An antibody Fv against an IS110-like transposase domain

The surface covered by the binder ran from the target's N-terminal loop across several strands and connecting loops to the edge of a helix, mixing hydrophobic side chains, charged groups and exposed backbone. The target was the N-terminal domain of a bacterial IS110-like transposase, and the binder was an antibody Fv.

Target sequence: MNFGPVAGIDVSKSFSDMCILSPDNQIFAQTKIYHDSTSMKHAEALLKKAADAFGSRPAVVMEATSHYHLSLFQFFSDCGYDVLVVNPLQSSSMKDFSI

Starting heavy and light chains: VH: QVQLVQSGAEVKKPGSSVKVSCKSSGGTFSYQVFSWVRQAPGQGLDWMGGIYVRNGKTAYAQKFQGRVTISADIFSNTAYMELNSLTSEDTAVYFCARRRADLSIAALAVWGQGTTVTVSS VL: QSALTQPPAVSGTPGQRVTISCSGSDSNPGIGNVNWYQQFPGTAPKLLIYSNRNRPSVVPDRFSGSKSGTSASLAISGLQSEDEAEYYCAAAMALLGIPVFGGGTQLTVL

Predicted structure:
Amino acid sequence: MNFGPVAGIDVSKSFSDMCILSPDNQIFAQTKIYHDSTSMKHAEALLKKAADAFGSRPAVVMEATSHYHLSLFQFFSDCGYDVLVVNPLQSSSMKDFSI
Amino acid sequence: QVQLVQSGAEVKKPGSSVKVSCKSSGGTFSYQVFSWVRQAPGQGLDWMGGIYVRNGKTAYAQKFQGRVTISADIFSNTAYMELNSLTSEDTAVYFCARRRADLSIAALAVWGQGTTVTVSS
Amino acid sequence: QSALTQPPAVSGTPGQRVTISCSGSDSNPGIGNVNWYQQFPGTAPKLLIYSNRNRPSVVPDRFSGSKSGTSASLAISGLQSEDEAEYYCAAAMALLGIPVFGGGTQLTVL
């Protein structure tokens, strides 16, 4: 259940895919994150656009991976976003997060 | 600048219901997410449920599911929480709270003053 | 039972630095970022820290937050008698935008 926009991040070794969903689960924006400063700042700019459109910052959701998610977690947390890291073993019961 | 003003204290008998109001001033009401949080005497904070005013979507904590109804009236800029089938264990202070648009959605930045509900036989 | 564990009480003397811990379960890495609230007796909670270490501008900079893994901490430097209050951590545990509160920590200033 969503109380606002949600950004789902599919984390992998080389890059991540981010999809921002409206509160009504419609795709607002998509981008790739290559884990460098430029692409992370671009991803945040899209999150800000979603915040302006829907009146609140998106919550950021990513799966725990070995360690590839840690830089993204730290970056978006330091920007002030709410970041939720989900356990992959629990993801089947949480597939209705619309990611 | 944003304020939440709640209705006054209530004394209720077991088996009855209570409806607490939370009037919002400042900001755009339709973009708001309201949460209701209660605190029994000497106890911690307990999230009851919330509403996204824009689409009327609600969520409730499992322990209150079936007994609580949360609503909002955009014409009066007021959120409501109704709790039915009261017992003495429902004696608590009931807070409304909301987020600020520039913070994370989980951050409850603005709180009402609280409404004391006493359930006594 | 709260899924976030806080010590029930901590104490300090004026001028000290004190910390209040907030621990989640290792089996539930779905604990999101941590927010901190201050509550004085008879009043509503007040947001101190959001998203682990971000501070609203109205909150003094002697309050700071941190998070490592499933553990979070609130630090109060230069402790003052007016800091005597109840402190709560909170996090989104299962659903976005739905906070789960820790049990609370009473801070006593000696």

All structures and binding outcomes here came from prediction, and none was measured. Numbering runs sequentially along each chain rather than following an antibody scheme. Binder residues are labelled heavy or light. Each trial was compared with the reference, the best design up to that point.

The first trial made heavy Ala106Gly in CDR-H3, where the alanine grazed target Asp82. It scored level with the reference and was not kept. The glycine backbone hydrogen-bonded to Asp82, and light Asn33 also met that residue, without evident benefit.

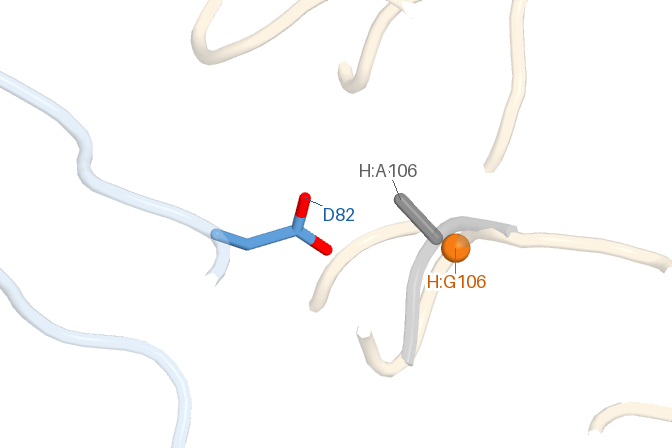
Heavy Ala106Gly beside target Asp82, with the old side chain gray, the new one orange and target residues blue. Here and below, any dashes link polar atoms that lie close in one sampled model; the text counts only contacts that most of the models share.

Heavy Ser104Glu replaced a CDR-H3 serine that rested against target Asp82. The swap was predicted to diminish binding and was dropped. No reliable pose emerged, but a longer, acidic side chain could plausibly have been repelled by Asp82.

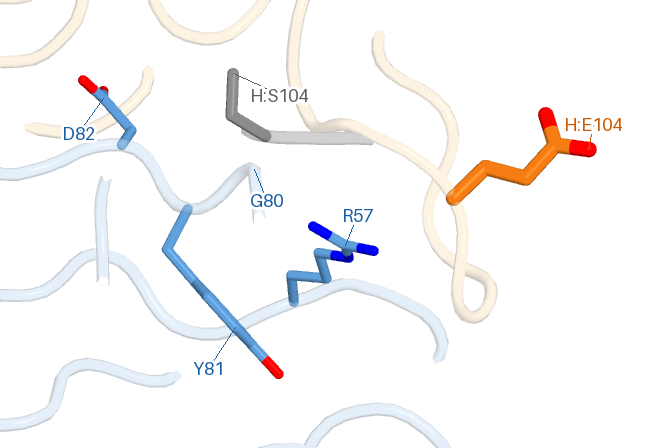
Heavy Ser104Glu, laid onto the earlier pose, with target Arg57, Gly80, Tyr81 and Asp82.

Heavy Ala101Arg came together with light Asn52Arg. The CDR-H3 alanine brushed target Gly55, Ser56 and Arg57, and the CDR-L2 asparagine brushed target Phe73 and Ser77. The pair scored below the reference and was discarded. The complex could not be placed with confidence, and neither arginine could be blamed individually.

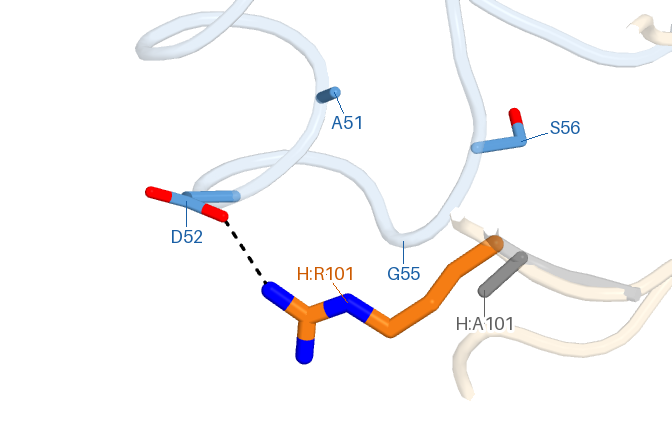
Heavy Ala101Arg with target Ala51, Asp52, Gly55 and Ser56.

In CDR-L1, light Asn28Asp altered a residue in marginal contact with target Gln90. Predicted binding was essentially unchanged, and the reference stood. The aspartate found no lasting partner, suggesting a peripheral position.

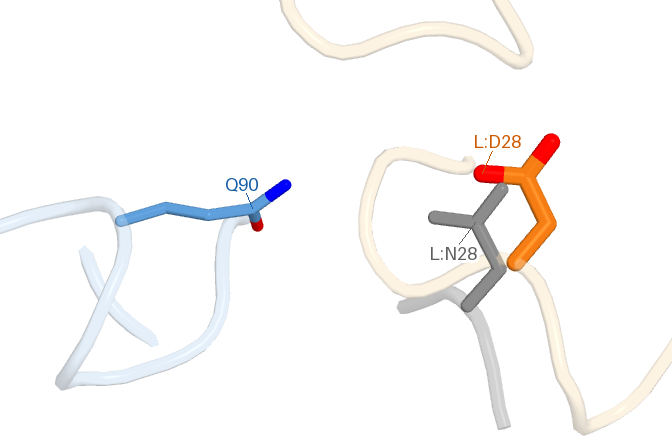
Light Asn28Asp near target Gln90.

Heavy Ile105Tyr changed a CDR-H3 residue that lay against target Ala59. This was predicted to boost binding and became the reference. The tyrosine spread across target Phe3, Gly4, Pro58, Ala59 and Asp82, hydrogen-bonded to the Phe3 backbone, and bonded to Asp82 through its own backbone. Elsewhere, heavy Arg54 gained a salt bridge to target Asp24. The broad ring probably filled space that isoleucine had left empty.

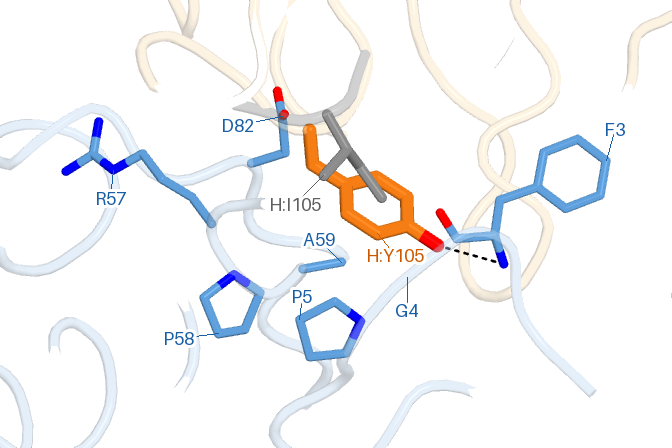
Heavy Ile105Tyr among target Phe3, Gly4, Pro58, Ala59 and Asp82.

Heavy Tyr31Lys, in CDR-H1, removed a ring lying on target Phe54 and Gly55. It scored above the reference and was carried forward. Lysine kept both contacts and added hydrogen bonds to the backbone of target Asp52 and Ala53. These sit at the end of a helix, where exposed carbonyls likely favored a positive charge.

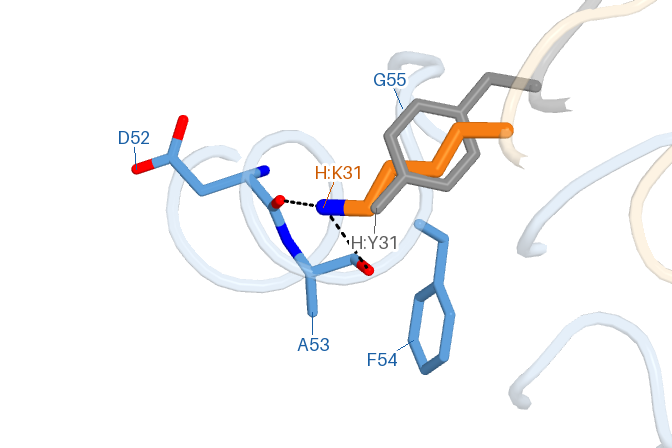
Heavy Tyr31Lys with target Asp52, Ala53, Phe54 and Gly55.

Light Ser51Tyr replaced a CDR-L2 serine that touched target Gly80 and hydrogen-bonded to the backbone of Ser77 and Tyr81. The variant scored far below the reference and was rejected. Its pose was uncertain, but a site so close to the target backbone probably had no room for a ring.

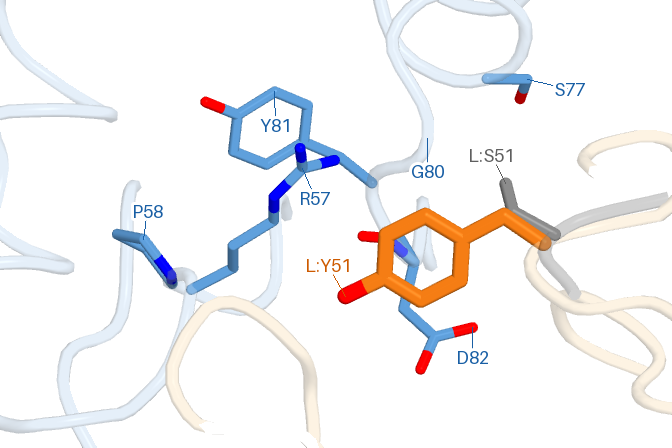
Light Ser51Tyr, laid onto the earlier pose, with target Ser77, Gly80, Tyr81 and Asp82.

Heavy Ser104Thr added a methyl group to a serine that now leaned on target Tyr81. It was predicted to diminish binding sharply, so serine stayed. Threonine only skimmed target Arg57, Gly80 and Asp82, while light Asn33 and Ser51 lost their hydrogen bonds to target Ser77. Together with the glutamate result, this suggested a tight space where extra bulk disturbed the neighbors.

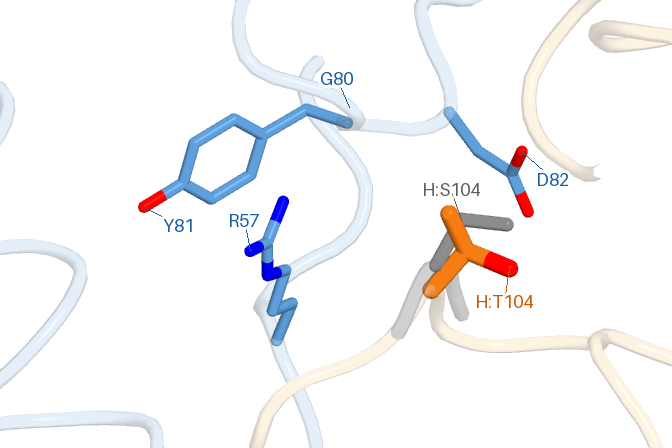
Heavy Ser104Thr with target Arg57, Gly80, Tyr81 and Asp82.

Heavy Tyr52Arg was paired with heavy Ser104Gly. The CDR-H2 tyrosine covered target Phe3, Gly4 and Pro23 and hydrogen-bonded to the Phe54 backbone, while the serine met target Tyr81. The pair fell far below the reference and was set aside. No trustworthy pose was found. Lost aromatic packing or a looser CDR-H3 could each have contributed.

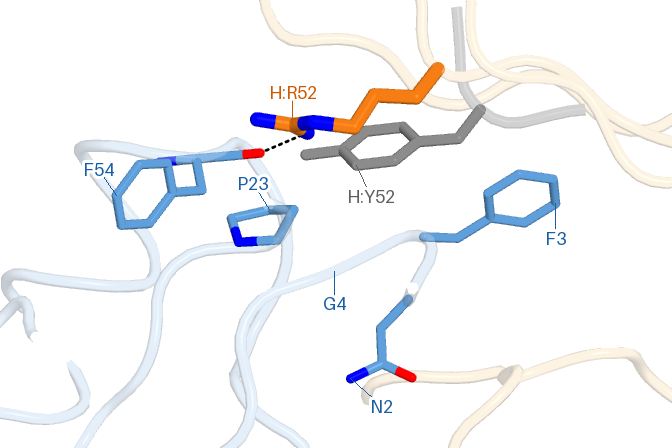
Heavy Tyr52Arg with target Asn2, Phe3, Gly4, Pro23 and Phe54.

Heavy Leu103Pro altered a CDR-H3 residue only loosely touching target Arg57 and Gly80. A large drop in binding was predicted, and the swap was abandoned. The model did not settle on a pose. Proline restricts the backbone and lacks an amide hydrogen, so it may have distorted the loop.

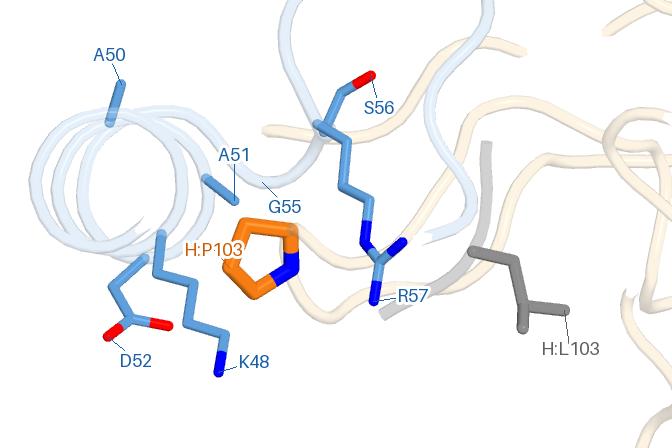
Heavy Leu103Pro, laid onto the earlier pose, with target Asp52, Gly55, Ser56 and Arg57.

Next door, heavy Asp102Ser changed a residue whose backbone hydrogen-bonded to target Arg57. It scored far below the reference, which was retained. The backbone bond survived, though heavy Ser104 lost contact with target Tyr81. The contacts explained little of so large a drop; perhaps aspartate shaped the loop or complemented the charge of Arg57.

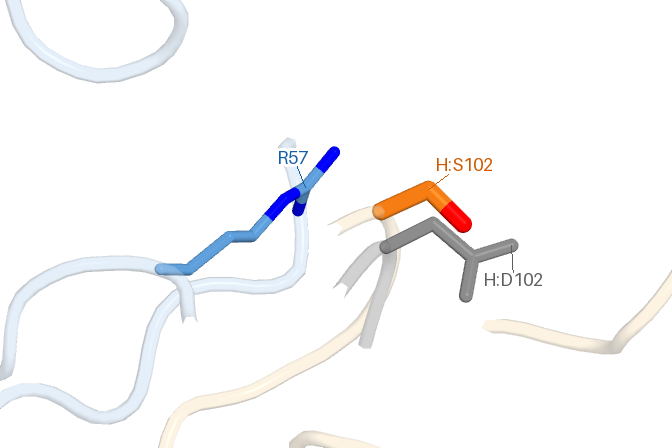
Heavy Asp102Ser beside target Arg57.

Heavy Leu103Tyr was combined with light Asn54Gln. The leucine grazed target Arg57 and Gly80, and the CDR-L2 asparagine hydrogen-bonded to the backbone of target Asp78. Together the swaps were predicted to boost binding, and both entered the reference. Tyrosine made the same faint contacts as leucine, while the longer glutamine kept the bond and also lay against Asp78. That added reach may have helped, but neither swap was tested alone.

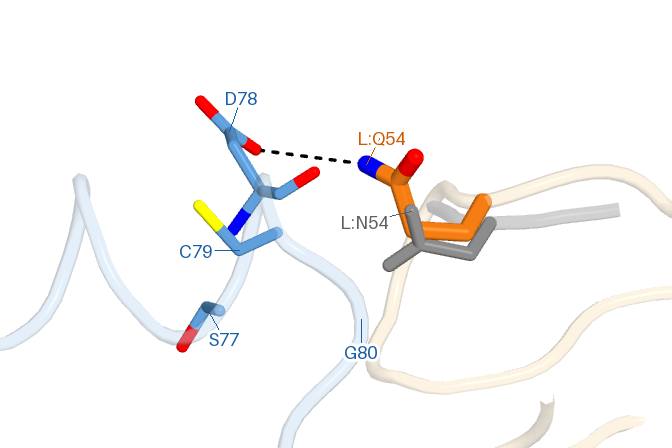
Light Asn54Gln with target Ser77, Asp78, Cys79 and Gly80.

Heavy Asn55Phe arrived with light Gly30Met. The CDR-H2 asparagine touched target Met1, and the CDR-L1 glycine lay at the fringe of target Leu84. This pair scored above the reference and replaced it. Phenylalanine covered target Met1, Pro23 and Asp24. Methionine made no steady contact, although neighboring light Ile31 now reached Leu84. Wider hydrophobic burial was a plausible cause, but the credit could not be divided.

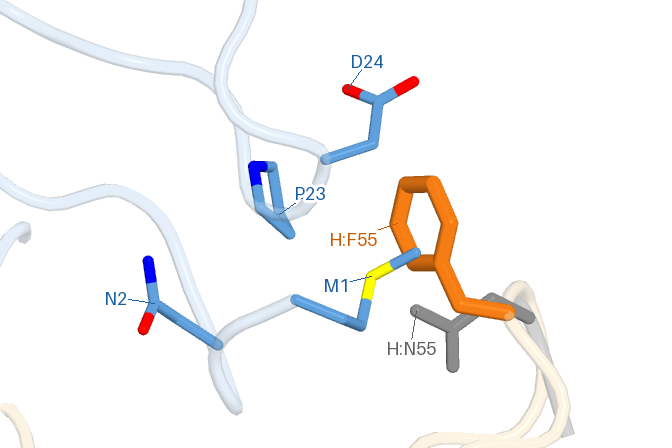
Heavy Asn55Phe with target Met1, Asn2, Pro23 and Asp24.

Heavy Asp102Gly was tried with heavy Tyr105Arg. The aspartate's backbone bonded to target Arg57, while the tyrosine contacted target Phe3, Gly4, Pro58 and Ala59 and hydrogen-bonded to the backbone of the first two. The combination was predicted to diminish binding greatly and was not adopted. Glycine preserved the Arg57 bond. Arginine bonded to the backbone of target Gly4 and Pro5 but gave up Phe3 and Pro58. Losing the ring may have hurt, though removing this aspartate had already proved costly by itself.

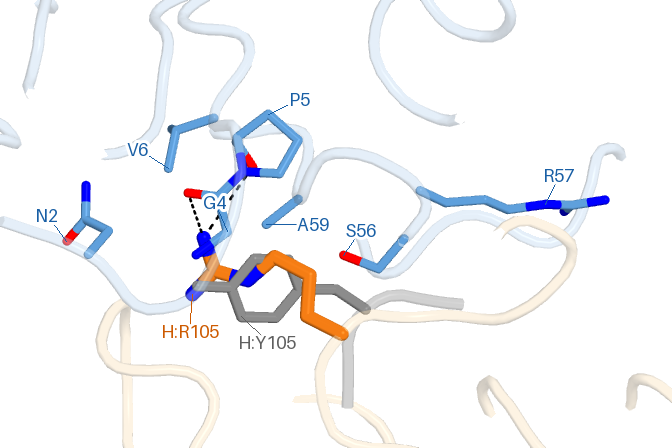
Heavy Tyr105Arg with target Gly4, Pro5, Ser56, Arg57 and Ala59.

Light Gly32Asp put a side chain on a CDR-L1 glycine that skirted target Asp82, Val83 and Leu84. It scored far below the reference and was left behind. The aspartate only brushed Val83, and distant heavy Lys31 and Tyr52 lost contacts. Crowding or repulsion near target Asp82 may have shifted the whole Fv.

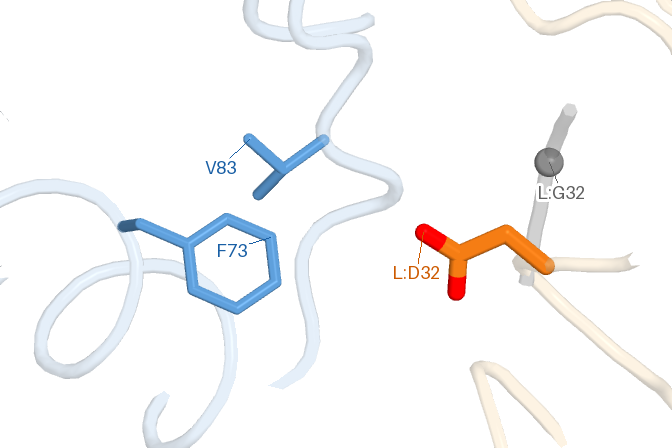
Light Gly32Asp, with the old binder laid onto the new pose, near target Phe73 and Val83.

Heavy Tyr105Phe removed the hydroxyl from the ring that covered target Phe3, Gly4, Pro58 and Ala59 and bonded to the Phe3 and Gly4 backbone. The variant scored about even with the reference, so tyrosine remained. Phenylalanine kept the packing without the hydrogen bonds, implying that the ring supplied most of the benefit.

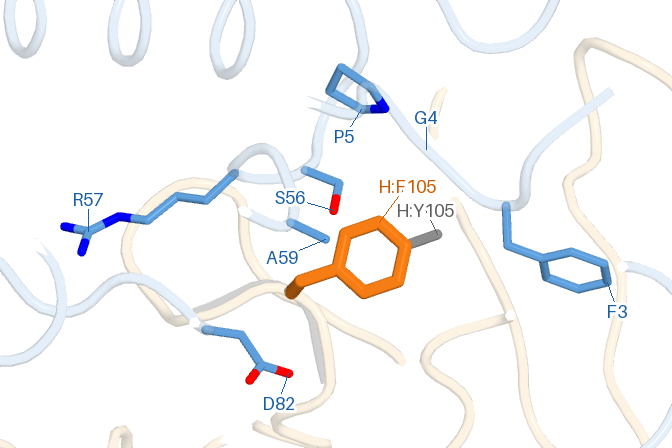
Heavy Tyr105Phe with target Phe3, Gly4, Pro5 and Ala59.

The best design carried heavy Tyr31Lys, Asn55Phe, Leu103Tyr and Ile105Tyr, with light Gly30Met and Asn54Gln. It scored far above the starting Fv, and its interface was predicted with confidence.

Final heavy and light chains: VH: QVQLVQSGAEVKKPGSSVKVSCKSSGGTFSKQVFSWVRQAPGQGLDWMGGIYVRFGKTAYAQKFQGRVTISADIFSNTAYMELNSLTSEDTAVYFCARRRADYSYAALAVWGQGTTVTVSS VL: QSALTQPPAVSGTPGQRVTISCSGSDSNPMIGNVNWYQQFPGTAPKLLIYSNRQRPSVVPDRFSGSKSGTSASLAISGLQSEDEAEYYCAAAMALLGIPVFGGGTQLTVL

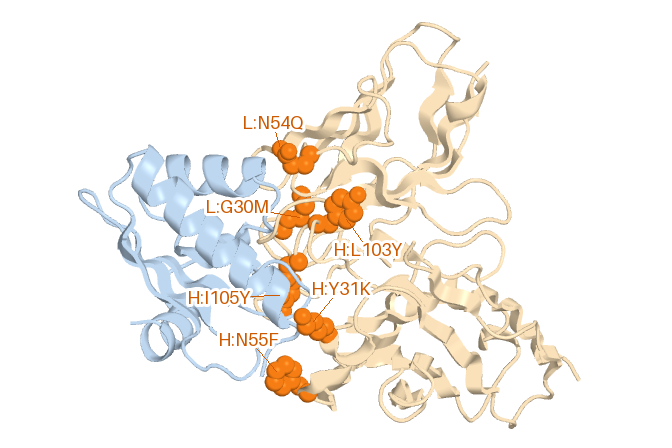
The whole final complex, with the target pale blue, the binder pale orange and side chains that differ from the start as orange spheres.

For this target, the predictions favored aromatic cover of the patch around Phe3, Gly4, Pro58 and Ala59, supplied by tyrosine or phenylalanine at heavy 105 and flanked by heavy Tyr52. They also favored lysine at heavy 31, facing the helix end at target Asp52. Heavy Phe55 over target Met1 and Pro23, and light Gln54 beside target Asp78, were supported only as members of pairs.

Along target Ser77 to Leu84, the predictions preferred small residues, namely serine at heavy 104 and light 51 and glycine at light 32, with light Asn33 supplying hydrogen bonds. Near target Arg57 they favored keeping heavy Asp102. The changes to avoid were added bulk or negative charge near target Asp82, proline at heavy 103 and, less certainly, arginine in place of the interface rings.